An antibody Fv against a four-helix bundle copper-binding protein

Our starting design was an antibody Fv that lay across the helices of a four-helix bundle copper-binding protein from Bacillales, touching it with both chains. All structures and binding effects here were predicted by a model, and none is an experimental finding.

The target: MDAQLNNMIKACFRCMEACNISFHACKKAEANLAGCMDLQRECADICNLAIQSMQRSSPFVGEICGLCAQICEACAIECKKHGYQHCRDCAQACDECVEIWRKVAVKMICK

The starting Fv: VH: QVQLQESGPGLVKPSQTLSLTCSFSGFSLSIFFNHDGWIRQPSGKGLEWLAYINILGYASYNPSLKSRLTISKDTSKNQVSLKITSVTAADTAVYFCARTDLLGIEYWGQGTLVTVSS VL: DIQMTQSTSSLSASVGDRVTITCRASQRNDGRVAWYQQKPGKAVKLLIYYASILASGVPSRFSGSGSGTDYTLTISSLQQEDFATYFCQQYSHYGTTFGQGTKLEIK

Predicted starting complex, target first:
């Protein structure tokens, strides 16, 4: 469990960082990226909460990380509509977060 | 205890829009991943995924059919709907709705046959 | 996208036989493979997810294995009720694809 949870924490850190980088890059652009920016902000915030919840062994870690994965999925879908590299990097980090959470969640359910 | 029930037209004419509705009943206590979706099976053939929609309303579509598909969710009615535009005989199939909370598709409807014929 | 290939469309076997059904992914897959059983007139049943984890209520004679591109479903001692069509599936954040199916028939 610790190794799998550590992988999820690392994925959330990478995702939070990629979302923050892409958000600030979108903010400087003259194109309309508001939909992408809104989800990147939500995704970064929920990734941060998920990290803290895992680190403190919150009894709500399943619910928080589950919502985190759903927001990451939404963020990845929206970011893939755009051709900027920082959007692609954000989408990739979000997709990784979703896939790692699926692996961790199986162990939580199947115990 | 989760139950899925498809509702569809049975018969649709070519070039029309096929509309399907899936109604969900029963409690699900899982909050990890709830994706609702549609899979179809033409007679004597394999399974073909059409679309999923997540709890936030964000959809993923089979790329080969994406231009003709719309999935939507009505949380107040506990329903998920699929529309397929410009249908042809190739769209004749049994249509299944599904709910998956993580991995694999644990919950399937019994399927509803839709025939596209003049 | 990842294509799933079940090269055998039909298998004949007898009750008590050990049966192996194979599925190949067109690209390496991180074990995100499920197996399903379909019988006429019955709902599709999930057997295996994540390549090797048995779904709730599935008999222990069913097992799954594989990694990378090659995946197998094994029935260790075939029972009368196991004659059905079996599908593999890969799943990803973009959606999912199914194998063509393998029909397991009585010999």
């Amino acid at each position: 469990m610790d190794a799998q949870l550590n992988n999820m924490i690392k994925a959330c850190f990478r995702c939070m960082e990629a979302c923050n980088i892409s958000f600030h890059a979108c903010k400087k652009a003259e194109a309309n990226l508001a939909g992408c920016m809104d989800l990147q902000r939500e995704c970064a915030d929920i990734c941060n909460l998920a990290i803290q919840s895992m680190q403190r062994s919150s009894p709500f870690v399943g619910e928080i990380c589950g919502l985190c994965a759903q927001i990451c999925e939404a963020c990845a879908i929206e970011c893939k509509k755009h051709g900027y590299q920082h959007c692609r990097d954000c989408a990739q980090a979000c997709d990784e977060c979703v896939e790692i959470w699926r692996k961790v969640a199986v162990k939580m359910i199947c115990k | 205890q989760v139950q899925l029930q498809e509702s569809g037209p049975g018969l649709v004419k070519p070039s029309q829009t096929l509309s399907l509705t899936c109604s969900f009943s029963g409690f699900s206590l899982s909050i990890f991943f709830n994706h609702d979706g549609w899979i179809r099976q033409p007679s004597g053939k394999g399974l073909e995924w059409l679309a999923y929609i997540n709890i936030l309303g964000y959809a993923s579509y089979n790329p080969s059919l994406k231009s003709r598909l719309t999935i939507s969710k009505d949380t107040s009615k506990n329903q998920v709907s699929l529309k397929i535009t410009s249908v042809t005989a190739a769209d004749t199939a049994v249509y299944f709705c599904a709910r998956t909370d993580l991995l694999g598709i644990e919950y399937w409807g019994q399927g509803t046959l839709v025939t596209v014929s003049s | 996208d990842i294509q799933m290939t079940q090269s055998t469309s039909s298998l004949s076997a007898s009750v008590g036989d050990r049966v192996t059904i194979t599925c190949r992914a067109s690209q390496r897959n991180d074990g995100r493979v499920a197996w399903y059983q379909q019988k006429p007139g019955k709902a599709v049943k999930l057997l295996i997810y994540y390549a090797s984890i048995l779904a709730s209520g599935v008999p222990s004679r069913f097992s799954g294995s594989g990694s990378g591109t090659d995946y197998t479903l094994t029935i260790s001692s075939l029972q009368q009720e196991d004659f059905a069509t079996y599908f593999c599936q890969q799943y990803s954040h973009y959606g999912t694809t199914f194998g063509q199916g393998t029909k397991l028939e009585i010999k």

Numbering is sequential along each chain, with no antibody scheme. Heavy-chain His35 and Asn54 hydrogen-bonded to target Glu73, while heavy-chain Ile55, Leu56 and Tyr58 covered target Leu39, Gln70, Ile71 and Ala74. The light chain ran along the target from Asp95 to Cys110. Each mutant was made from the best design so far, which we will call the template.

In this binder, heavy-chain L56V+Y58M was predicted to reduce binding sharply. Leu56 had rested on target Gln70 and Ile71, and Tyr58 on target Leu39 and Ala74. The mutant could not be placed reliably, so hydrophobicity without the same shape may not have sufficed.

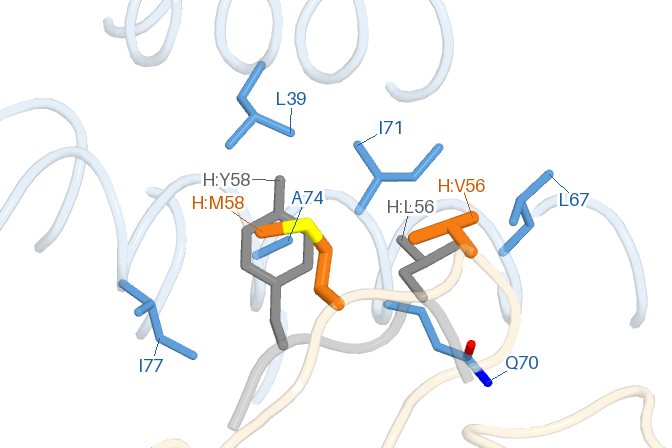
Heavy-chain L56V+Y58M, with old side chains gray, new ones orange and target residues, including Leu39, Gln70, Ile71 and Ala74, blue. Only one of the repeated predictions is pictured each time, with dashes for its possible hydrogen bonds; only those that persist from model to model count as bonds in the text.

Introduced into the template, heavy-chain F32Q+I55Q with light-chain D30Q produced a large loss in predicted binding. Phe32 had lain against target Gly62, Trp101 and Ile109, and Ile55 against target Gln70, while Asp30 only grazed the target. No dependable pose emerged; making two hydrophobic side chains polar was a plausible cause.

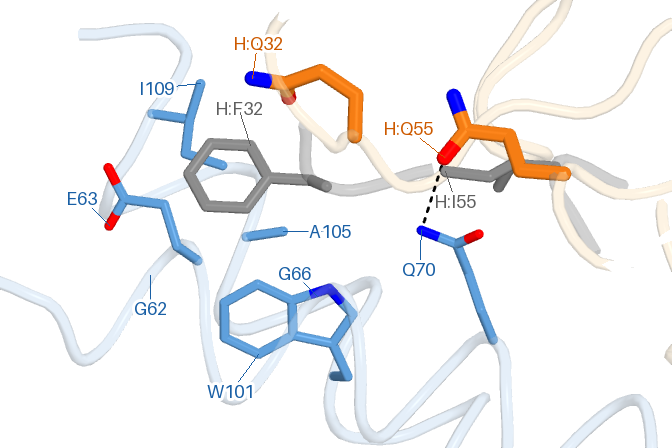
Heavy-chain F32Q+I55Q near target Gly62, Gln70, Trp101 and Ile109.

The heavy-chain Y58L+L102F mutant looked, in the model, like a far worse binder than the template. It removed the ring covering target Leu39 and Ala74 and added one where Leu102 had brushed target Arg102. Its placement was uncertain, and neither change could be singled out.

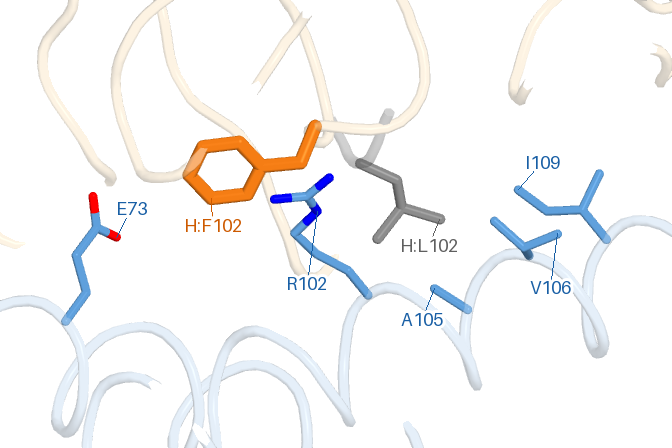
Heavy-chain L102F near target Arg102, Ala105 and Val106.

With light-chain H93Y in place, computed binding stayed about level. Histidine had hydrogen-bonded to target Glu99; tyrosine bonded to target Asp95 instead and touched Val98, apparently an even trade.

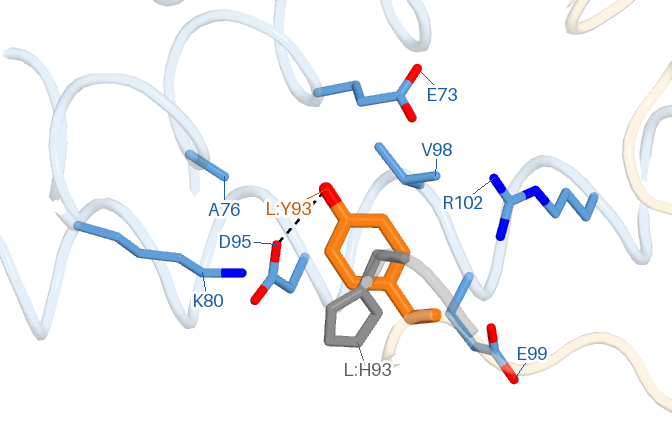
Light-chain H93Y near target Asp95, Val98 and Glu99.

Light-chain H93G was predicted to boost binding. The histidine's contacts with target Asp95 and Glu99 gave way to a backbone hydrogen bond with target Arg102. Next door, light-chain Tyr94 now reached target Glu73 and bonded to Asp95, suggesting that glycine's flexibility let the loop settle. This became the template.

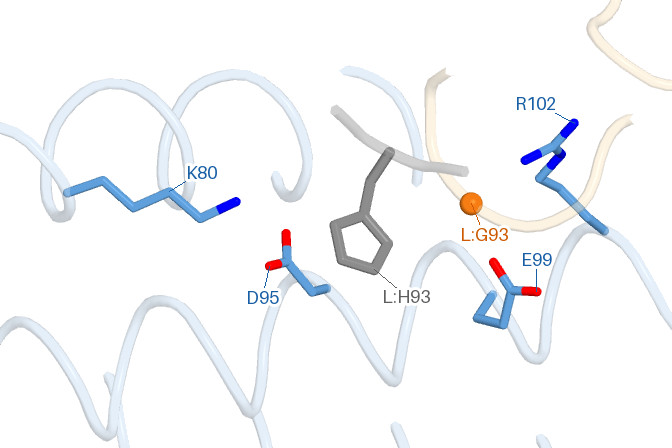
Light-chain H93G near target Asp95, Glu99 and Arg102.

Introduced into that template, light-chain G93S produced a loss in modelled binding. Serine touched target Asp95, but the backbone bond to target Arg102 vanished, along with those light-chain Tyr94 contacts. Even a small side chain seemed to disturb the loop.

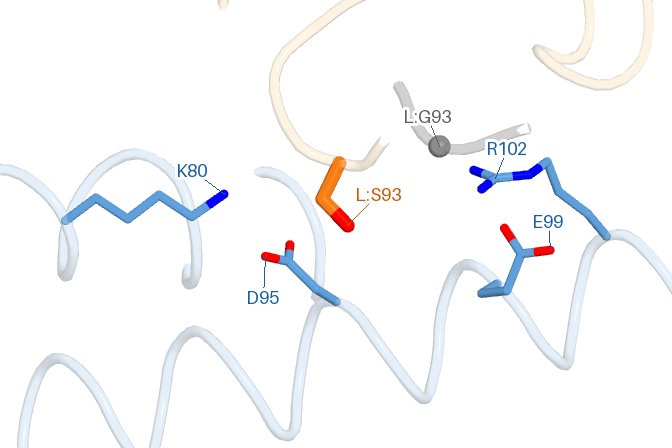
Light-chain G93S near target Asp95 and Arg102.

The heavy-chain N54S mutant was predicted to be a far worse binder. In the template, Asn54 hydrogen-bonded to target Glu73 and to both the backbone and side chain of target Gln70. The mutant found no clear pose, perhaps because serine was too short to span these partners.

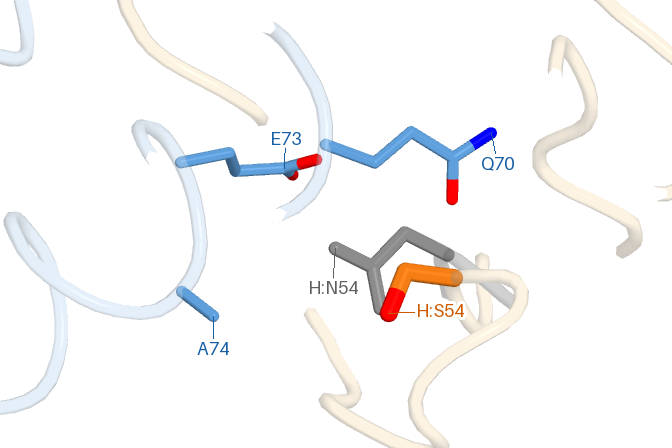
Heavy-chain N54S near target Gln70, Glu73 and Ala74.

With heavy-chain N54T+L56I in place, expected binding fell steeply. The same amide was gone, and the side chain on target Gln70 and Ile71 was reshaped. Again the complex was poorly defined, which fitted a need for asparagine, though isoleucine may have contributed.

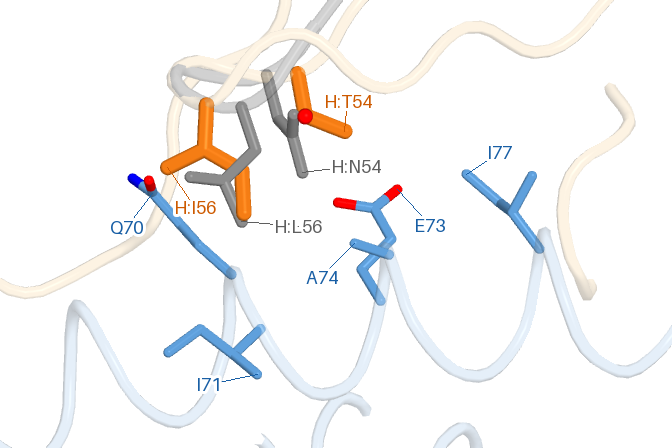
Heavy-chain N54T+L56I near target Gln70, Ile71 and Glu73.

In this binder, heavy-chain F33L+L102I boosted predicted binding. Phe33 by now only skimmed the target, whereas leucine nestled against target Trp101 and Ile109. Ile102 kept the contact with target Arg102 and added Ala105, although heavy-chain Leu103 left that arginine. The new aliphatic pair probably fitted this largely nonpolar patch better, and both changes were carried forward.

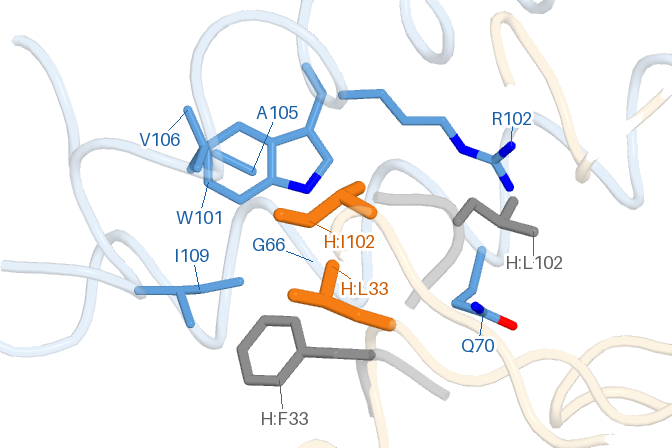
Heavy-chain F33L+L102I near target Trp101, Arg102, Ala105 and Ile109.

Introduced together, heavy-chain L103F and light-chain D30N produced a large loss in computed binding. Phenylalanine pressed on target Val106 and Cys110, which leucine had scarcely reached, and asparagine removed a negative charge near target Glu99. These seemingly helpful shifts did not explain the result.

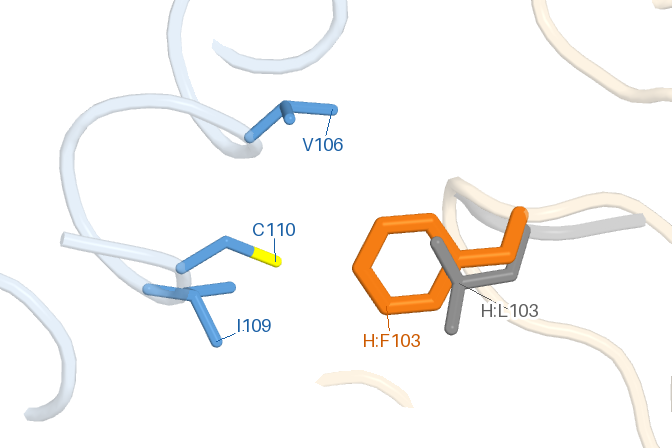
Heavy-chain L103F near target Val106, Ile109 and Cys110.

The mutant combining heavy-chain I55F and light-chain Y94S looked like a much worse binder in the model. Phe55 kept the backbone hydrogen bond to target Gln70 but lost isoleucine's packing there, and serine gave up tyrosine's contact with target Glu73. Either loss could have mattered.

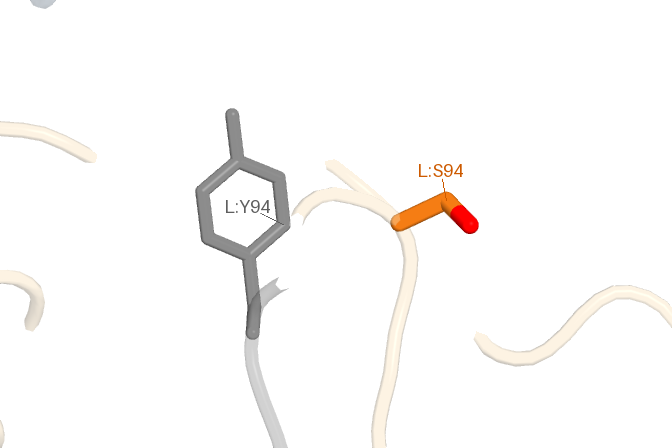
Light-chain Y94S, with the old binder laid onto the new pose and no target residue close enough to draw.

With heavy-chain F32H and light-chain R32I+Y50Q in place, predicted binding stayed roughly level. Heavy-chain position 32 moved from target Glu63, Gly66, Leu67 and Gln70 to Ile109. Light-chain position 32 traded a salt bridge with target Glu99 for packing on Lys103, and light-chain Gln50 still touched target Val106. Gains and losses may have cancelled, and the template stood.

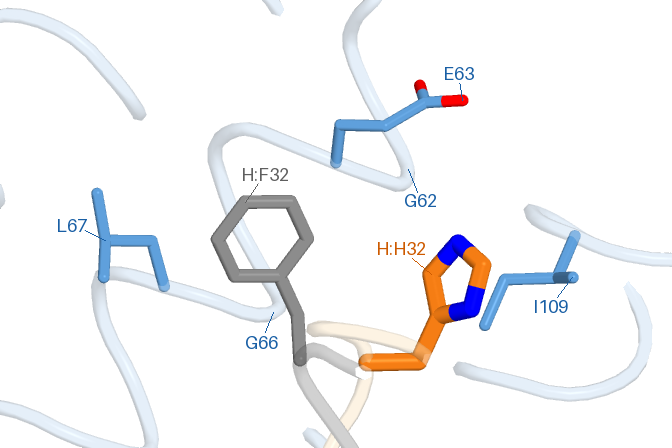
Heavy-chain F32H near target Glu63, Gly66, Leu67 and Ile109.

Light-chain Y94V did not appreciably alter modelled binding. The contact with target Glu73 disappeared, as did a hydrogen bond from heavy-chain Asn54 to target Gln70, so the ring seemed dispensable in this template.

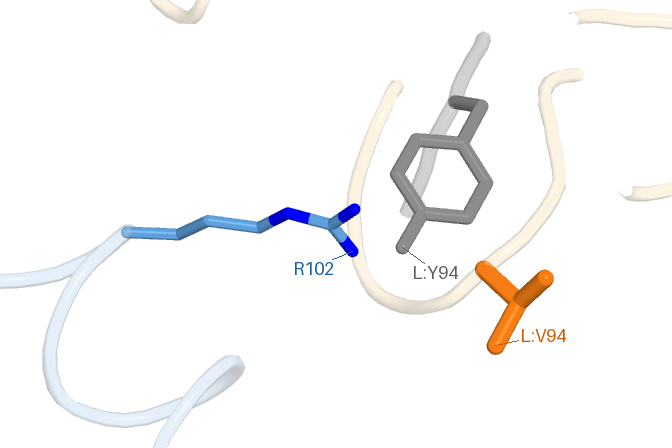
Light-chain Y94V near target Arg102, with the old binder laid onto the new pose.

Introduced alone, light-chain D30N produced a loss in predicted binding. It removed the like charge near target Glu99, but asparagine made no lasting contact, and heavy-chain Leu33 came off target Trp101 and Ile109. The cost may therefore have come from a shift across the interface.

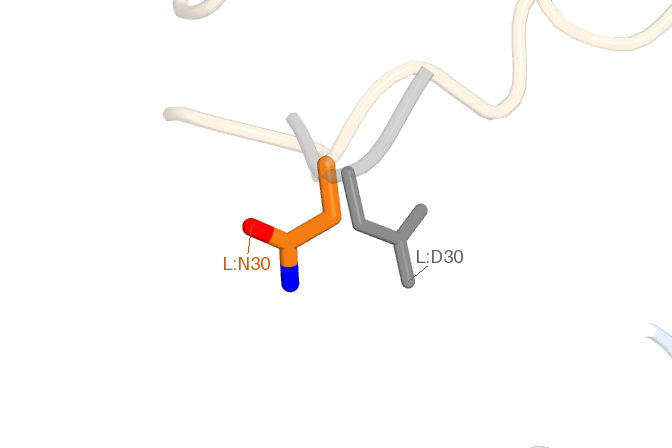
Light-chain D30N, with the old binder overlaid on the new pose and no target residue within drawing range.

The mutant carrying heavy-chain I55F and light-chain S92R+Y94S was computed to be a far worse binder. Arg92 gained a salt bridge with target Glu99, but positions 55 and 94 again lost their packing on target Gln70 and Glu73. The new charge pair apparently could not compensate.

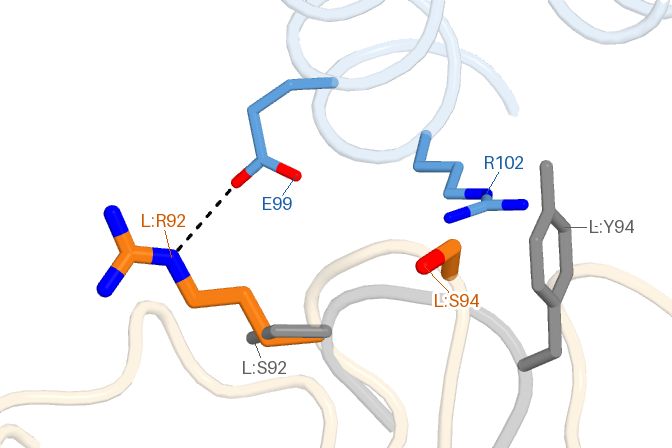
Light-chain S92R+Y94S near target Glu99 and Arg102, with the old binder laid onto the new pose.

With heavy-chain S60T and light-chain R32N+I53H in place, predicted binding rose. Thr60, like serine, hardly met the target. Asn32 replaced the salt bridge to target Glu99 with a hydrogen bond, and His53 lay against target Val106 and Cys110, where isoleucine had only grazed the valine. Light-chain Tyr94 also gained target Val98, while heavy-chain Ile102 lost target Ala105. A closer light-chain fit may have been responsible, though no change was isolated. All three entered the template.

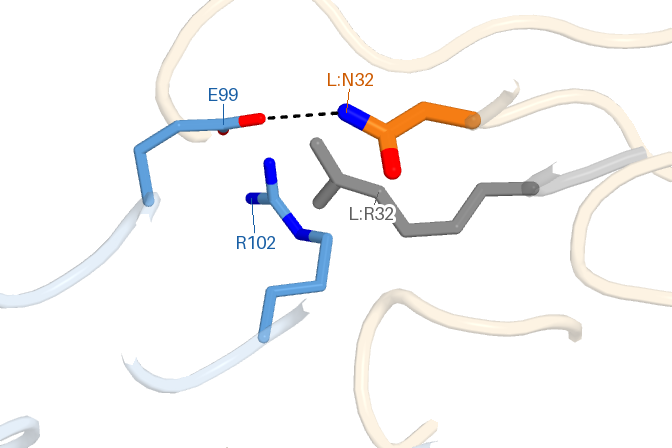
Light-chain R32N near target Glu99 and Arg102.

In this binder, light-chain Y94S was predicted to reduce binding. Tyrosine now covered target Glu73, Asp95 and Val98 and hydrogen-bonded to that aspartate. Serine held none of these, and light-chain Gly93 lost its bond to target Arg102. Since valine had been tolerated earlier, either the ring had grown more important or serine was a poorer substitute.

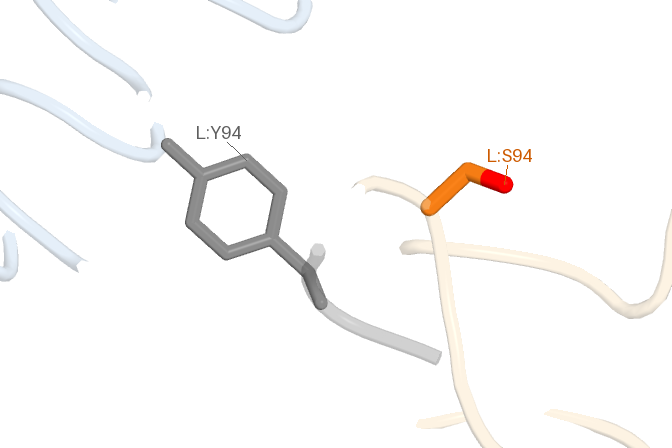
Light-chain Y94S, with the old binder superposed on the new pose and no target residue near enough to show.

The best design overall thus carried heavy-chain F33L+S60T+L102I and light-chain R32N+I53H+H93G. It was predicted to bind far better than the start, with moderate confidence in its modelled interface.

Its sequence: VH: QVQLQESGPGLVKPSQTLSLTCSFSGFSLSIFLNHDGWIRQPSGKGLEWLAYINILGYATYNPSLKSRLTISKDTSKNQVSLKITSVTAADTAVYFCARTDILGIEYWGQGTLVTVSS VL: DIQMTQSTSSLSASVGDRVTITCRASQRNDGNVAWYQQKPGKAVKLLIYYASHLASGVPSRFSGSGSGTDYTLTISSLQQEDFATYFCQQYSGYGTTFGQGTKLEIK

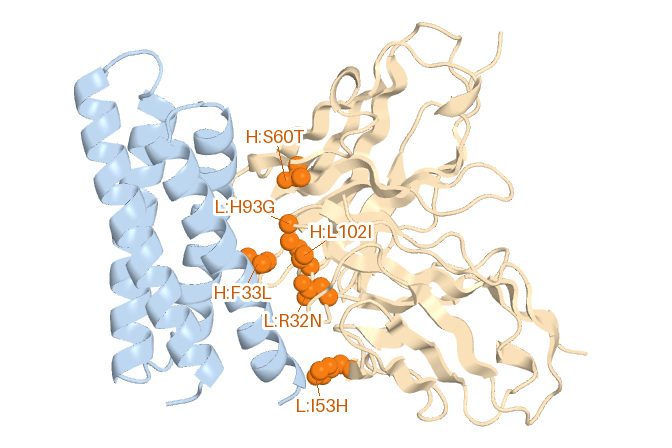
The final complex, with the target pale blue, the binder pale orange and side chains that differ from the start as orange spheres.

So what did this target want? Around target Gln70 and Glu73, the predictions favored hydrogen bonds from heavy-chain His35 and Asn54, flanked by close packing from heavy-chain Ile55, Leu56 and Tyr58. Every mutant that altered heavy-chain 54, 55, 56 or 58 fared far worse, although only N54S was tested alone.

Along target Asp95 to Cys110, they favored aliphatic side chains at heavy-chain 33, 102 and 103, glycine at light-chain 93 to offer its backbone to target Arg102, and tyrosine beside it. Light-chain Asn32 and His53 were favored as part of a group, and light-chain Asp30, which ended in a salt bridge with target Lys103, was worth keeping. The predictions argued against serine at light-chain 93 or 94 and, from combined changes only, against phenylalanine at heavy-chain 55, 102 or 103.